# Shaping a helical minibinder against a Eubacterium head fiber protein

The starting design was a 93-residue minibinder that laid its second and third helices against a head fiber protein from Eubacterium.

Target sequence: MLSISTQKACKIIKALGGNPDALPDRMPETLLDETVRLISESAGGSSYVLPAATAQALGGVKKAAAVADLSDAPTKENFNALLASLRAAGILSE

Starting binder sequence: GPSDDDDARNPNGLIRRNKRIARRLLALARRALKKLSAAEKRVKRDIKAIKALPNKSPAAKALLKRHLKILKNIKKNKKRIKKAIKLLKEYIA

Folding the sequences together gives this model.
């Protein structure tokens, strides 16, 4: 007769989409390790990362570095600093 | 020693250990659910942006299909984690 904790562990493993019958045994450590694995794997499967944008495809870009507002007409250096910030974020091509 | 090893664990001591393990699993599952919920928000935002594009290229259509599959998997994993949380709470109570 399975202990009540063994029955509950198997039920939890089944709820997480696992198969207790595929395990080598039903020792408490084996059931615990599988439960931890299934929980971690489900969260790891949600570690979606939007692919980087390219000239041909939609994708993610980083937040560009801050560039201070100008109090006067822009200089060439101000403009190039803005371009550098956008390139570093992946918004513009190299 | 052998006398320490020969002490019979009372049923309350075993129950407390198992409940302590269950509480740690519950905390892990709640963290996983929080991560899944955050990922769901991000994927839904991206899907909305892709659907708003006019005249989608084949690459954009493929990206949409990939995102819909990711969202489906997130929702499936959230359902599994919520069921596990319910069972863990039942065990601890």
């Amino acid at each position: 007769m399975l202990s009540i904790s063994t029955q509950k562990a198997c039920k939890i493993i089944k709820a997480l989409g696992g198969n207790p019958d595929a395990l080598p045994d039903r020792m408490p450590e084996t059931l615990l390790d599988e439960t931890v694995r299934l929980i971690s794997e489900s969260a790891g499967g949600s570690s979606y990362v939007l692919p980087a944008a390219t000239a041909q495809a939609l994708g993610g870009v980083k937040k560009a570095a801050a560039v201070a507002d100008l109090s006067d007409a822009p200089t060439k250096e101000n403009f190039n600093a803005l371009l550098a910030s956008l390139r570093a974020a992946g918004i513009l091509s190299e | 020693g052998p006398s320490d090893d020969d002490d019979a664990r009372n049923p309350n001591g075993l129950i407390r250990r198992n409940k302590r393990i269950a509480r740690r699993l519950l905390a892990l599952a709640r963290r996983a659910l929080k991560k899944l919920s955050a990922a769901e928000k991000r994927v839904k935002r991206d899907i909305k942006a892709i659907k708003a594009l006019p005249n989608k290229s084949p690459a954009a259509k493929a990206l949409l299909k990939r995102h819909l599959k990711i969202l489906k998997n997130i929702k499936k994993n959230k359902k599994r984690i919520k069921k596990a949380i319910k069972l863990l709470k039942e065990y601890i109570a």

On the binder's helix 2, Ile21, Leu25 and Leu28 covered a largely nonpolar stripe formed by target Leu32, Thr35, Val36 and Ile39. Helix 3 ran back from target Tyr48, past target Ser42, to a patch around target Ile12 and Leu16. All structures and effects on binding were computed predictions, not measurements. Below, residues belong to the binder unless assigned to the target.

## The two contact helices

The first mutant carried tyrosine in place of Ala32, glutamate in place of Asp46 and glutamate in place of Leu88. Predicted binding was far weaker, and no reliable pose emerged. Leu88 had rested on target Ile12, where a charge would be costly to bury, while Ala32 may have had little room to grow beside target Ile39 and Ala43.

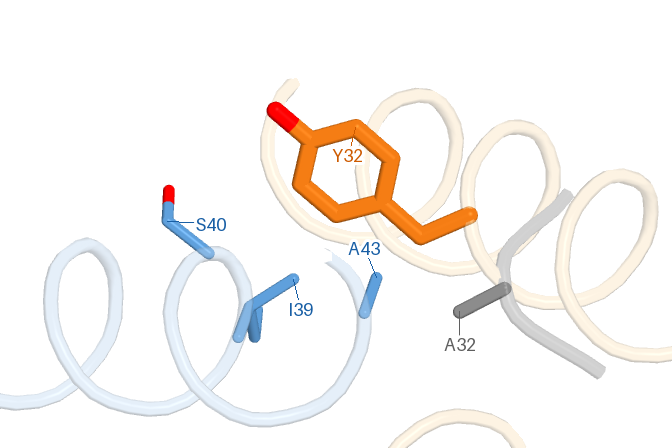
Tyrosine in place of Ala32 near target Ile39, Ser40 and Ala43, with the old side chain gray, the new one orange and target residues blue. In every panel, a dashed line is a polar contact in that particular model; the text counts only contacts that most of the models share.

Phenylalanine in place of both Leu36 and Leu87, proline in place of Leu63 and glutamine in place of Arg80 were strongly disfavored by the calculation. Leu63 had touched target Leu58, and proline, lacking a backbone NH, may have disturbed helix 3. The new rings could also have crowded target Ser42 and Ile12.

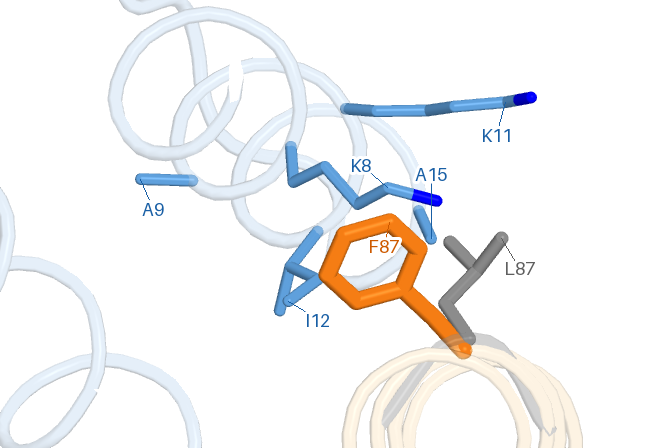
Phenylalanine in place of Leu87, overlaid on the earlier pose near target Lys11 and Ile12.

Arginine in place of Ile21, alone, left predicted binding about the same. Its long side chain kept the contact with target Leu32 and added a salt bridge to target Glu29, although Leu63 parted from target Leu58. The starting sequence remained the working design.

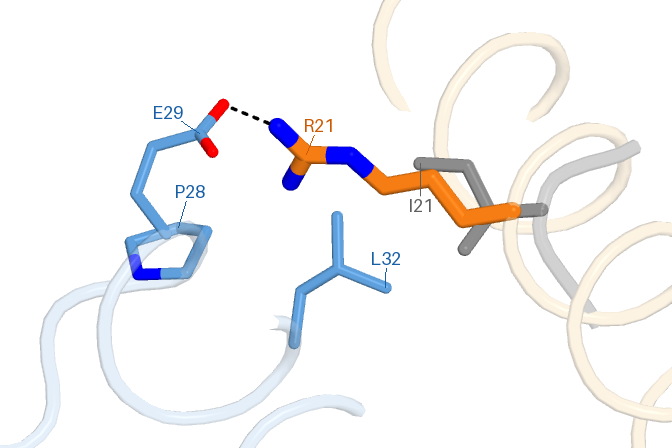
Arginine in place of Ile21, beside target Pro28, Glu29 and Leu32.

The next mutant combined isoleucine in place of Leu28, tyrosine in place of Leu63, glycine in place of Arg80 and phenylalanine in place of Leu87. It came out far behind in the prediction. Leu28 had covered target Val36 and Ile39, and Arg80 had lain against target Leu16 and Gly17. Glycine removed the latter side chain and may have loosened the helix, but the pose was too uncertain to tell.

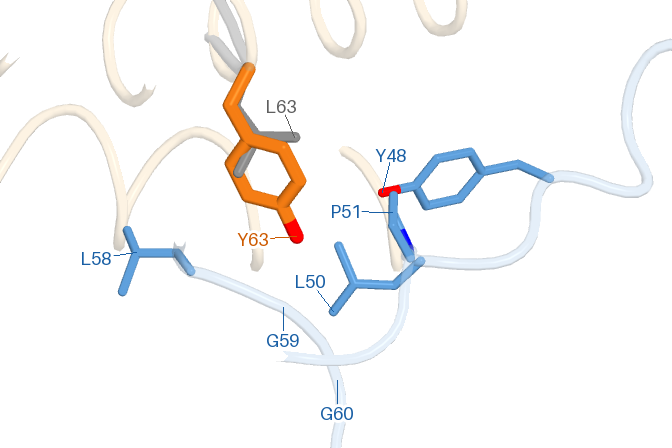
Tyrosine in place of Leu63, overlaid on the earlier pose near target Tyr48, Leu50 and Leu58.

## The middle of the interface and the target loop

With glycine in place of Ala29, tyrosine in place of Leu36, threonine in place of Ile70 and glutamate in place of Lys83, the predicted effect was strongly negative. Leu36 had met target Ser42, and Ile70 had supported target Tyr48. Extra bulk at the first site and less nonpolar surface at the second were plausible costs.

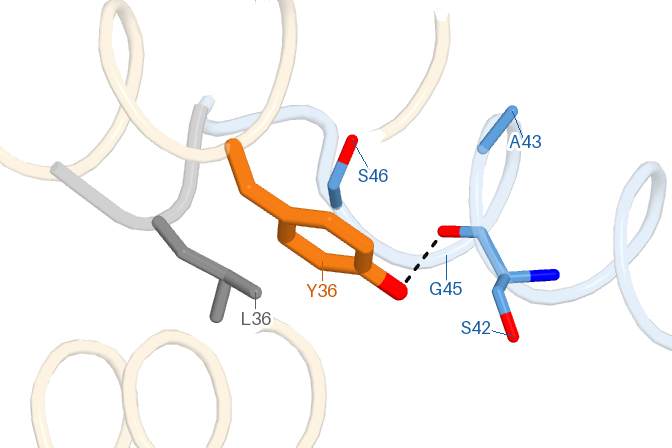
Tyrosine in place of Leu36, near target Ser42, Ala43 and Ser46.

Asparagine in place of both Ala32 and Leu87, tryptophan in place of Leu36 and threonine in place of Ile74 were expected to hurt greatly. Asparagine was probably a poor substitute for leucine against target Lys11 and Ile12. An aromatic residue at position 36 again accompanied an unresolved pose, though it was never tested alone.

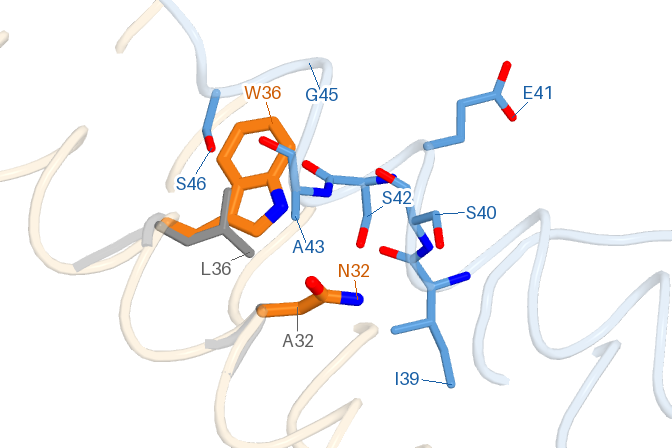
Tryptophan in place of Leu36 and asparagine in place of Ala32, overlaid on the earlier pose near target Ile39, Ser42 and Ala43.

Tryptophan in place of Ile50, with glutamine in place of both Arg80 and Ile81, came out level in the prediction. The binder shifted, and position 50, previously without a lasting contact, reached target Ala53, Ala57 and Leu58. Gln80 stayed on target Leu16, while Gln81 retained isoleucine's partners and hydrogen-bonded to the backbone of target Ile39. The added contacts brought no evident net gain, and the edits were not kept.

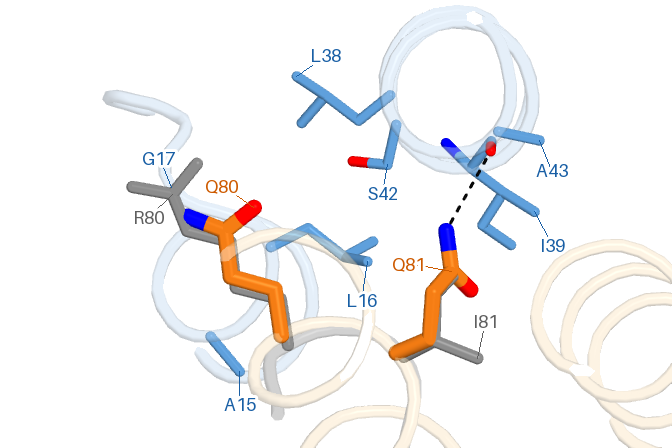
Glutamine in place of Ile81 and Arg80, near target Leu16, Ile39 and Ser42.

Lysine in place of Arg80, phenylalanine in place of Ile81 and leucine in place of Tyr91 gave weaker predicted binding. The model could not place this mutant with confidence. A rigid ring may have fitted poorly against target Ile39 and Ser42, where flexible glutamine had been accommodated, or the loss of tyrosine beside target Lys8 may have mattered.

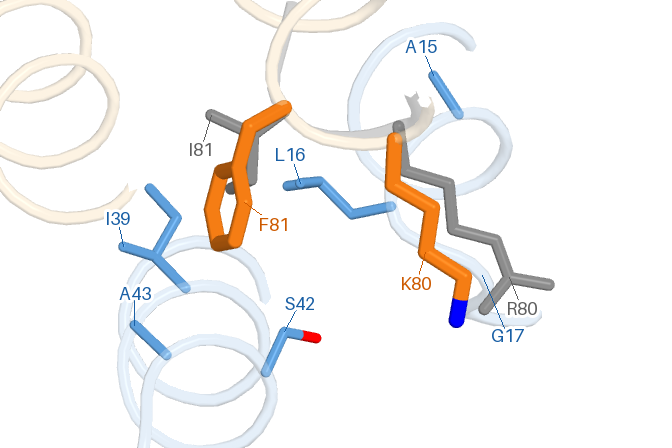
Phenylalanine in place of Ile81 and lysine in place of Arg80, near target Leu16, Ile39 and Ser42.

## The nonpolar stripe and its flanks

Another mutant had glutamine in place of Leu25, valine in place of Leu28, asparagine in place of Asp46 and alanine in place of Ile50. The calculation disfavored it and gave no dependable pose. The two leucines had spanned the stripe from target Leu32 to Ile39, which one polar and one shorter side chain probably covered less well.

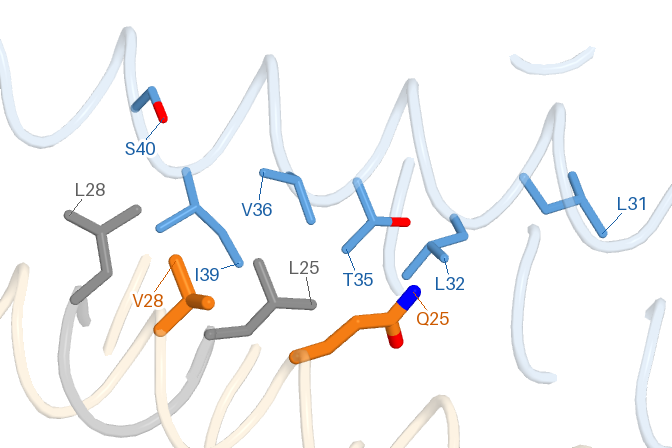
Glutamine in place of Leu25 and valine in place of Leu28, near target Leu32, Val36 and Ile39.

Alanine in place of Leu25, tyrosine in place of Lys35, serine in place of Asn77 and glycine in place of Ile81 made predicted binding much weaker. Three edits shortened contacting side chains. This likely reduced packing against target Leu32 and Ile39, and serine may have been too short to reproduce the hydrogen bond from Asn77 to the backbone of target Ser42.

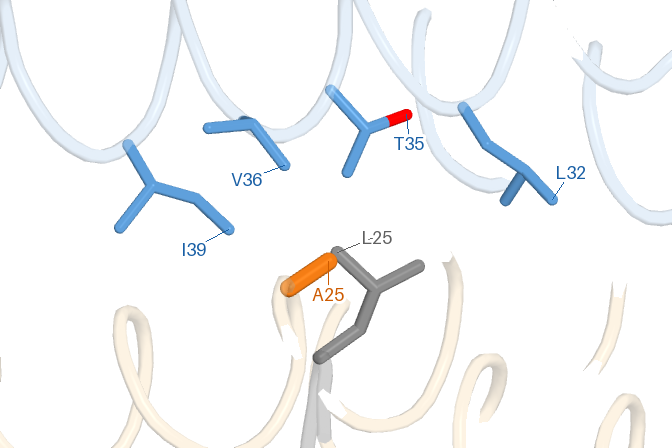
Alanine in place of Leu25, near target Leu32, Thr35 and Val36.

Arginine in place of Ile21, with glutamine in place of both Ala39 and Tyr91, came out ahead in the prediction and became the working design. In a shifted pose, position 39 traded contact with target Ser46 for a hydrogen bond to the backbone of target Ala43. Arg21 stayed against target Leu32, while Gln91 only grazed target Lys8 and Ile12. The new bond may have helped, but its contribution was not isolated.

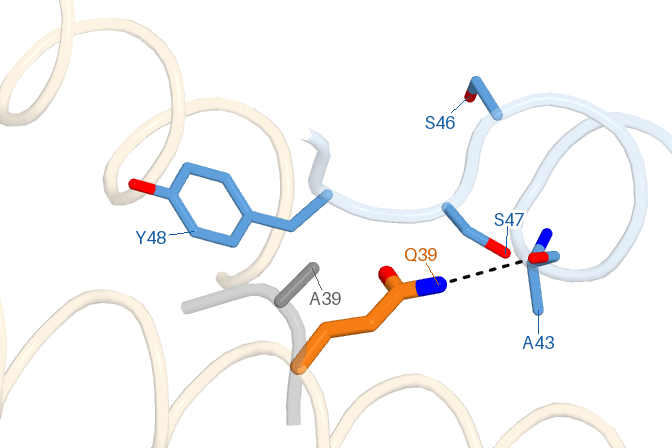
Glutamine in place of Ala39, near target Ala43, Ser46 and Tyr48.

Histidine in place of Asn18, isoleucine in place of Leu25, phenylalanine in place of Leu28 and lysine in place of Ile50 followed. The predicted effect was positive, and all four were carried forward. Asn18 had only brushed target Ser5, whereas His18 touched target Pro28 and hydrogen-bonded to target Ser3. Ile25 now covered target Leu32 and Val36, Phe28 lay on target Ile39 and Ser40, and Lys50 found no steady partner.

The binder also moved, bringing Arg17 and Arg21 into salt bridges with target Glu29 and Asp33, respectively. Gln39 lost its hydrogen bond, and Ile81 left target Ile39. A repacked stripe with paired charges beside it may have outweighed such losses.

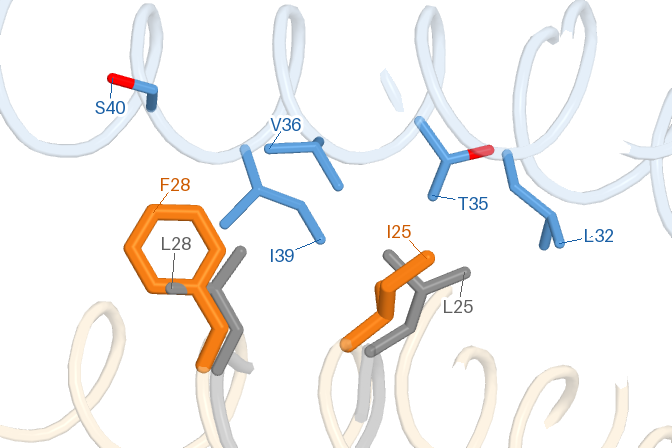
Isoleucine in place of Leu25 and phenylalanine in place of Leu28, near target Leu32, Val36, Ile39 and Ser40.

## Polar and aromatic contacts along helix 3

Phenylalanine in place of both Gln39 and Asn77, with isoleucine in place of His67, was expected to hurt severely. No clear pose remained. Phenylalanine could not supply asparagine's hydrogen bond to the backbone of target Ser42, a plausible cause, although the contact between His67 and target Tyr48 was also at stake.

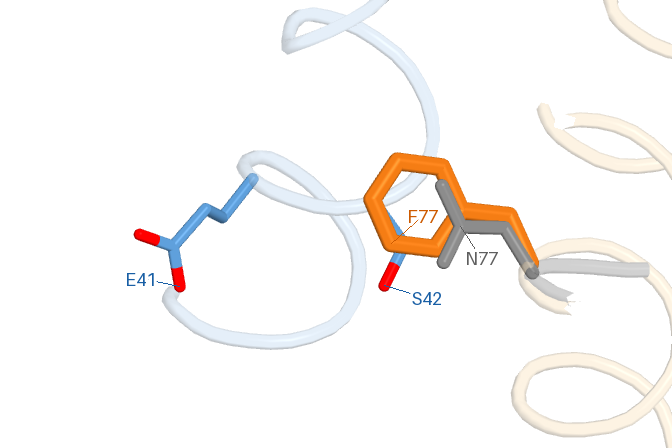
Phenylalanine in place of Asn77, overlaid on the earlier pose near target Glu41 and Ser42.

Aspartate in place of His67 had an essentially neutral predicted effect and was not retained. Histidine had leaned on target Tyr48, which the shorter aspartate scarcely reached. That contact apparently contributed little in this background.

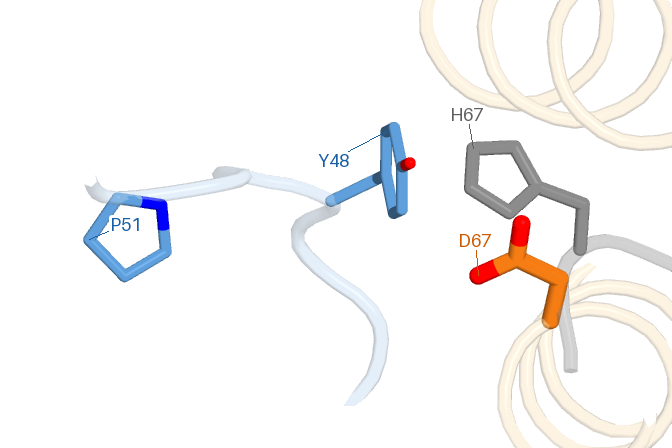
Aspartate in place of His67, near target Tyr48 and Pro51.

Tyrosine in place of Gln91, restoring the original residue, was favored by the calculation and entered the working design. Glutamine had by then settled against target Ile4 and Lys8, with a hydrogen bond to the backbone of target Ser5. Tyrosine instead spread across target Ser5, Lys8 and Ala9, while His18 lost its bond to target Ser3. This single edit suggested that broad ring packing was worth more here than those hydrogen bonds.

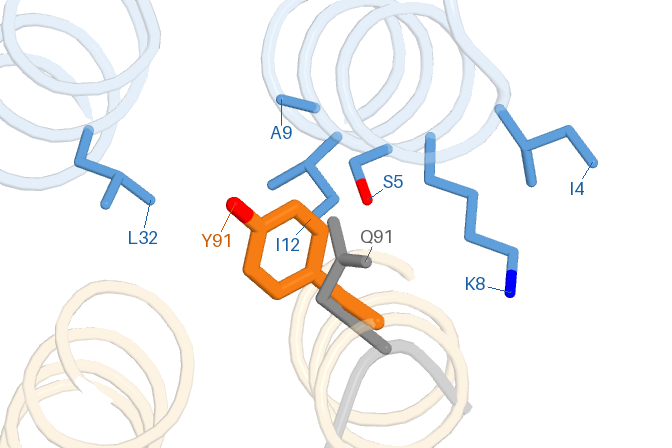
Tyrosine in place of Gln91, near target Ser5, Lys8 and Ala9.

## The charged rim of the stripe

Aspartate in place of each of Arg9, Ile25 and Glu90, with phenylalanine in place of His18, fell far behind in the prediction. Position 9 remained without a steady contact, Phe18 still met target Pro28, and Asp90 formed a salt bridge with target Lys8. Asp25 sat against target Leu32, Thr35 and Val36. Contact thus persisted, but stripping water from a carboxylate on this nonpolar surface was the likeliest penalty.

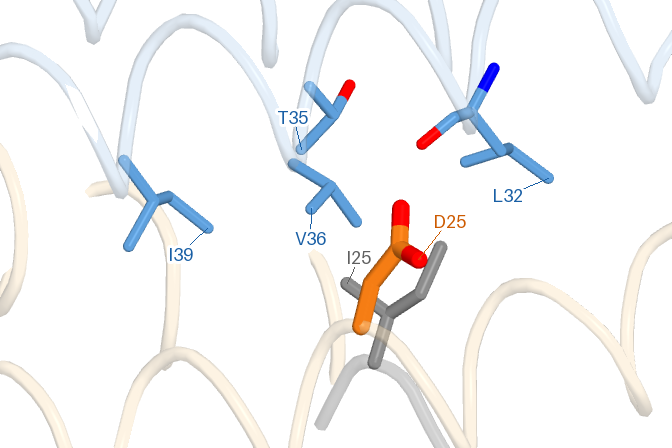
Aspartate in place of Ile25, near target Leu32, Thr35 and Val36.

With lysine in place of Arg21, leucine in place of Phe28 and aspartate in place of Glu90, predicted binding hardly changed, and the working design stood. Lysine preserved the salt bridges to target Glu29 and Asp33, and leucine covered target Val36 and Ile39. Position 90 exchanged its backbone hydrogen bond to target Lys8 for a salt bridge. Conserving each side chain's character probably explained the tolerance.

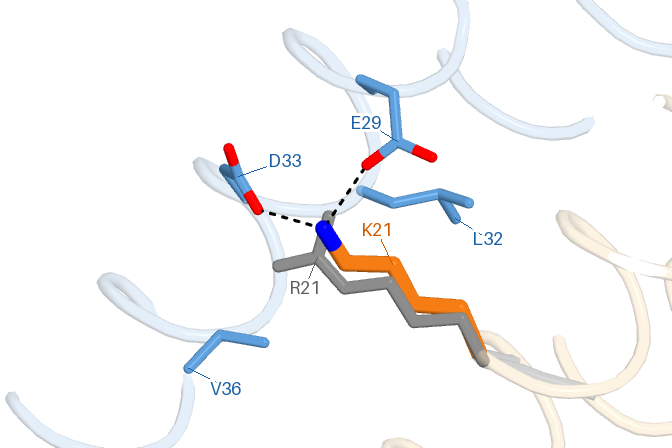
Lysine in place of Arg21, near target Glu29, Leu32 and Asp33.

## The whole interface

The best design was the mutant that restored Tyr91. It differed from the start at His18, Arg21, Ile25, Phe28, Gln39 and Lys50, and its predicted binding was far stronger, with a confidently modelled interface.

Final binder sequence: GPSDDDDARNPNGLIRRHKRRARRILAFARRALKKLSAQEKRVKRDIKAKKALPNKSPAAKALLKRHLKILKNIKKNKKRIKKAIKLLKEYIA

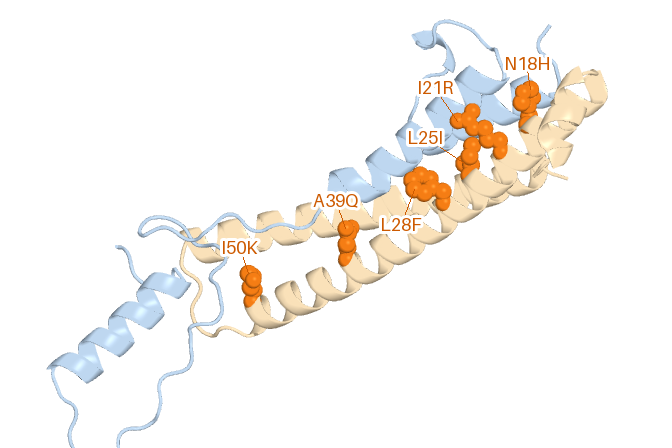
The final complex, with the target pale blue, the binder pale orange and side chains that differ from the start as orange spheres.

On helix 2, the predictions favored nonpolar side chains at positions 25 and 28 over target Leu32, Val36 and Ile39. Beside them, positive charges at 17 and 21 paired with target Glu29 and Asp33, with arginine or lysine serving at 21. On helix 3, the favored arrangement kept Asn77 bonded to the backbone of target Ser42, nonpolar Ala84, Leu87 and Leu88 against target Ile12 and Leu16, and tyrosine at 91, the only gain traced to a single edit.

The features to avoid were less certain because they came from combined edits. The predictions disfavored mutants with a negative charge at binder position 25 or 88, an aromatic ring at 36, 77, 81 or 87, or a new glycine or proline within the contact helices.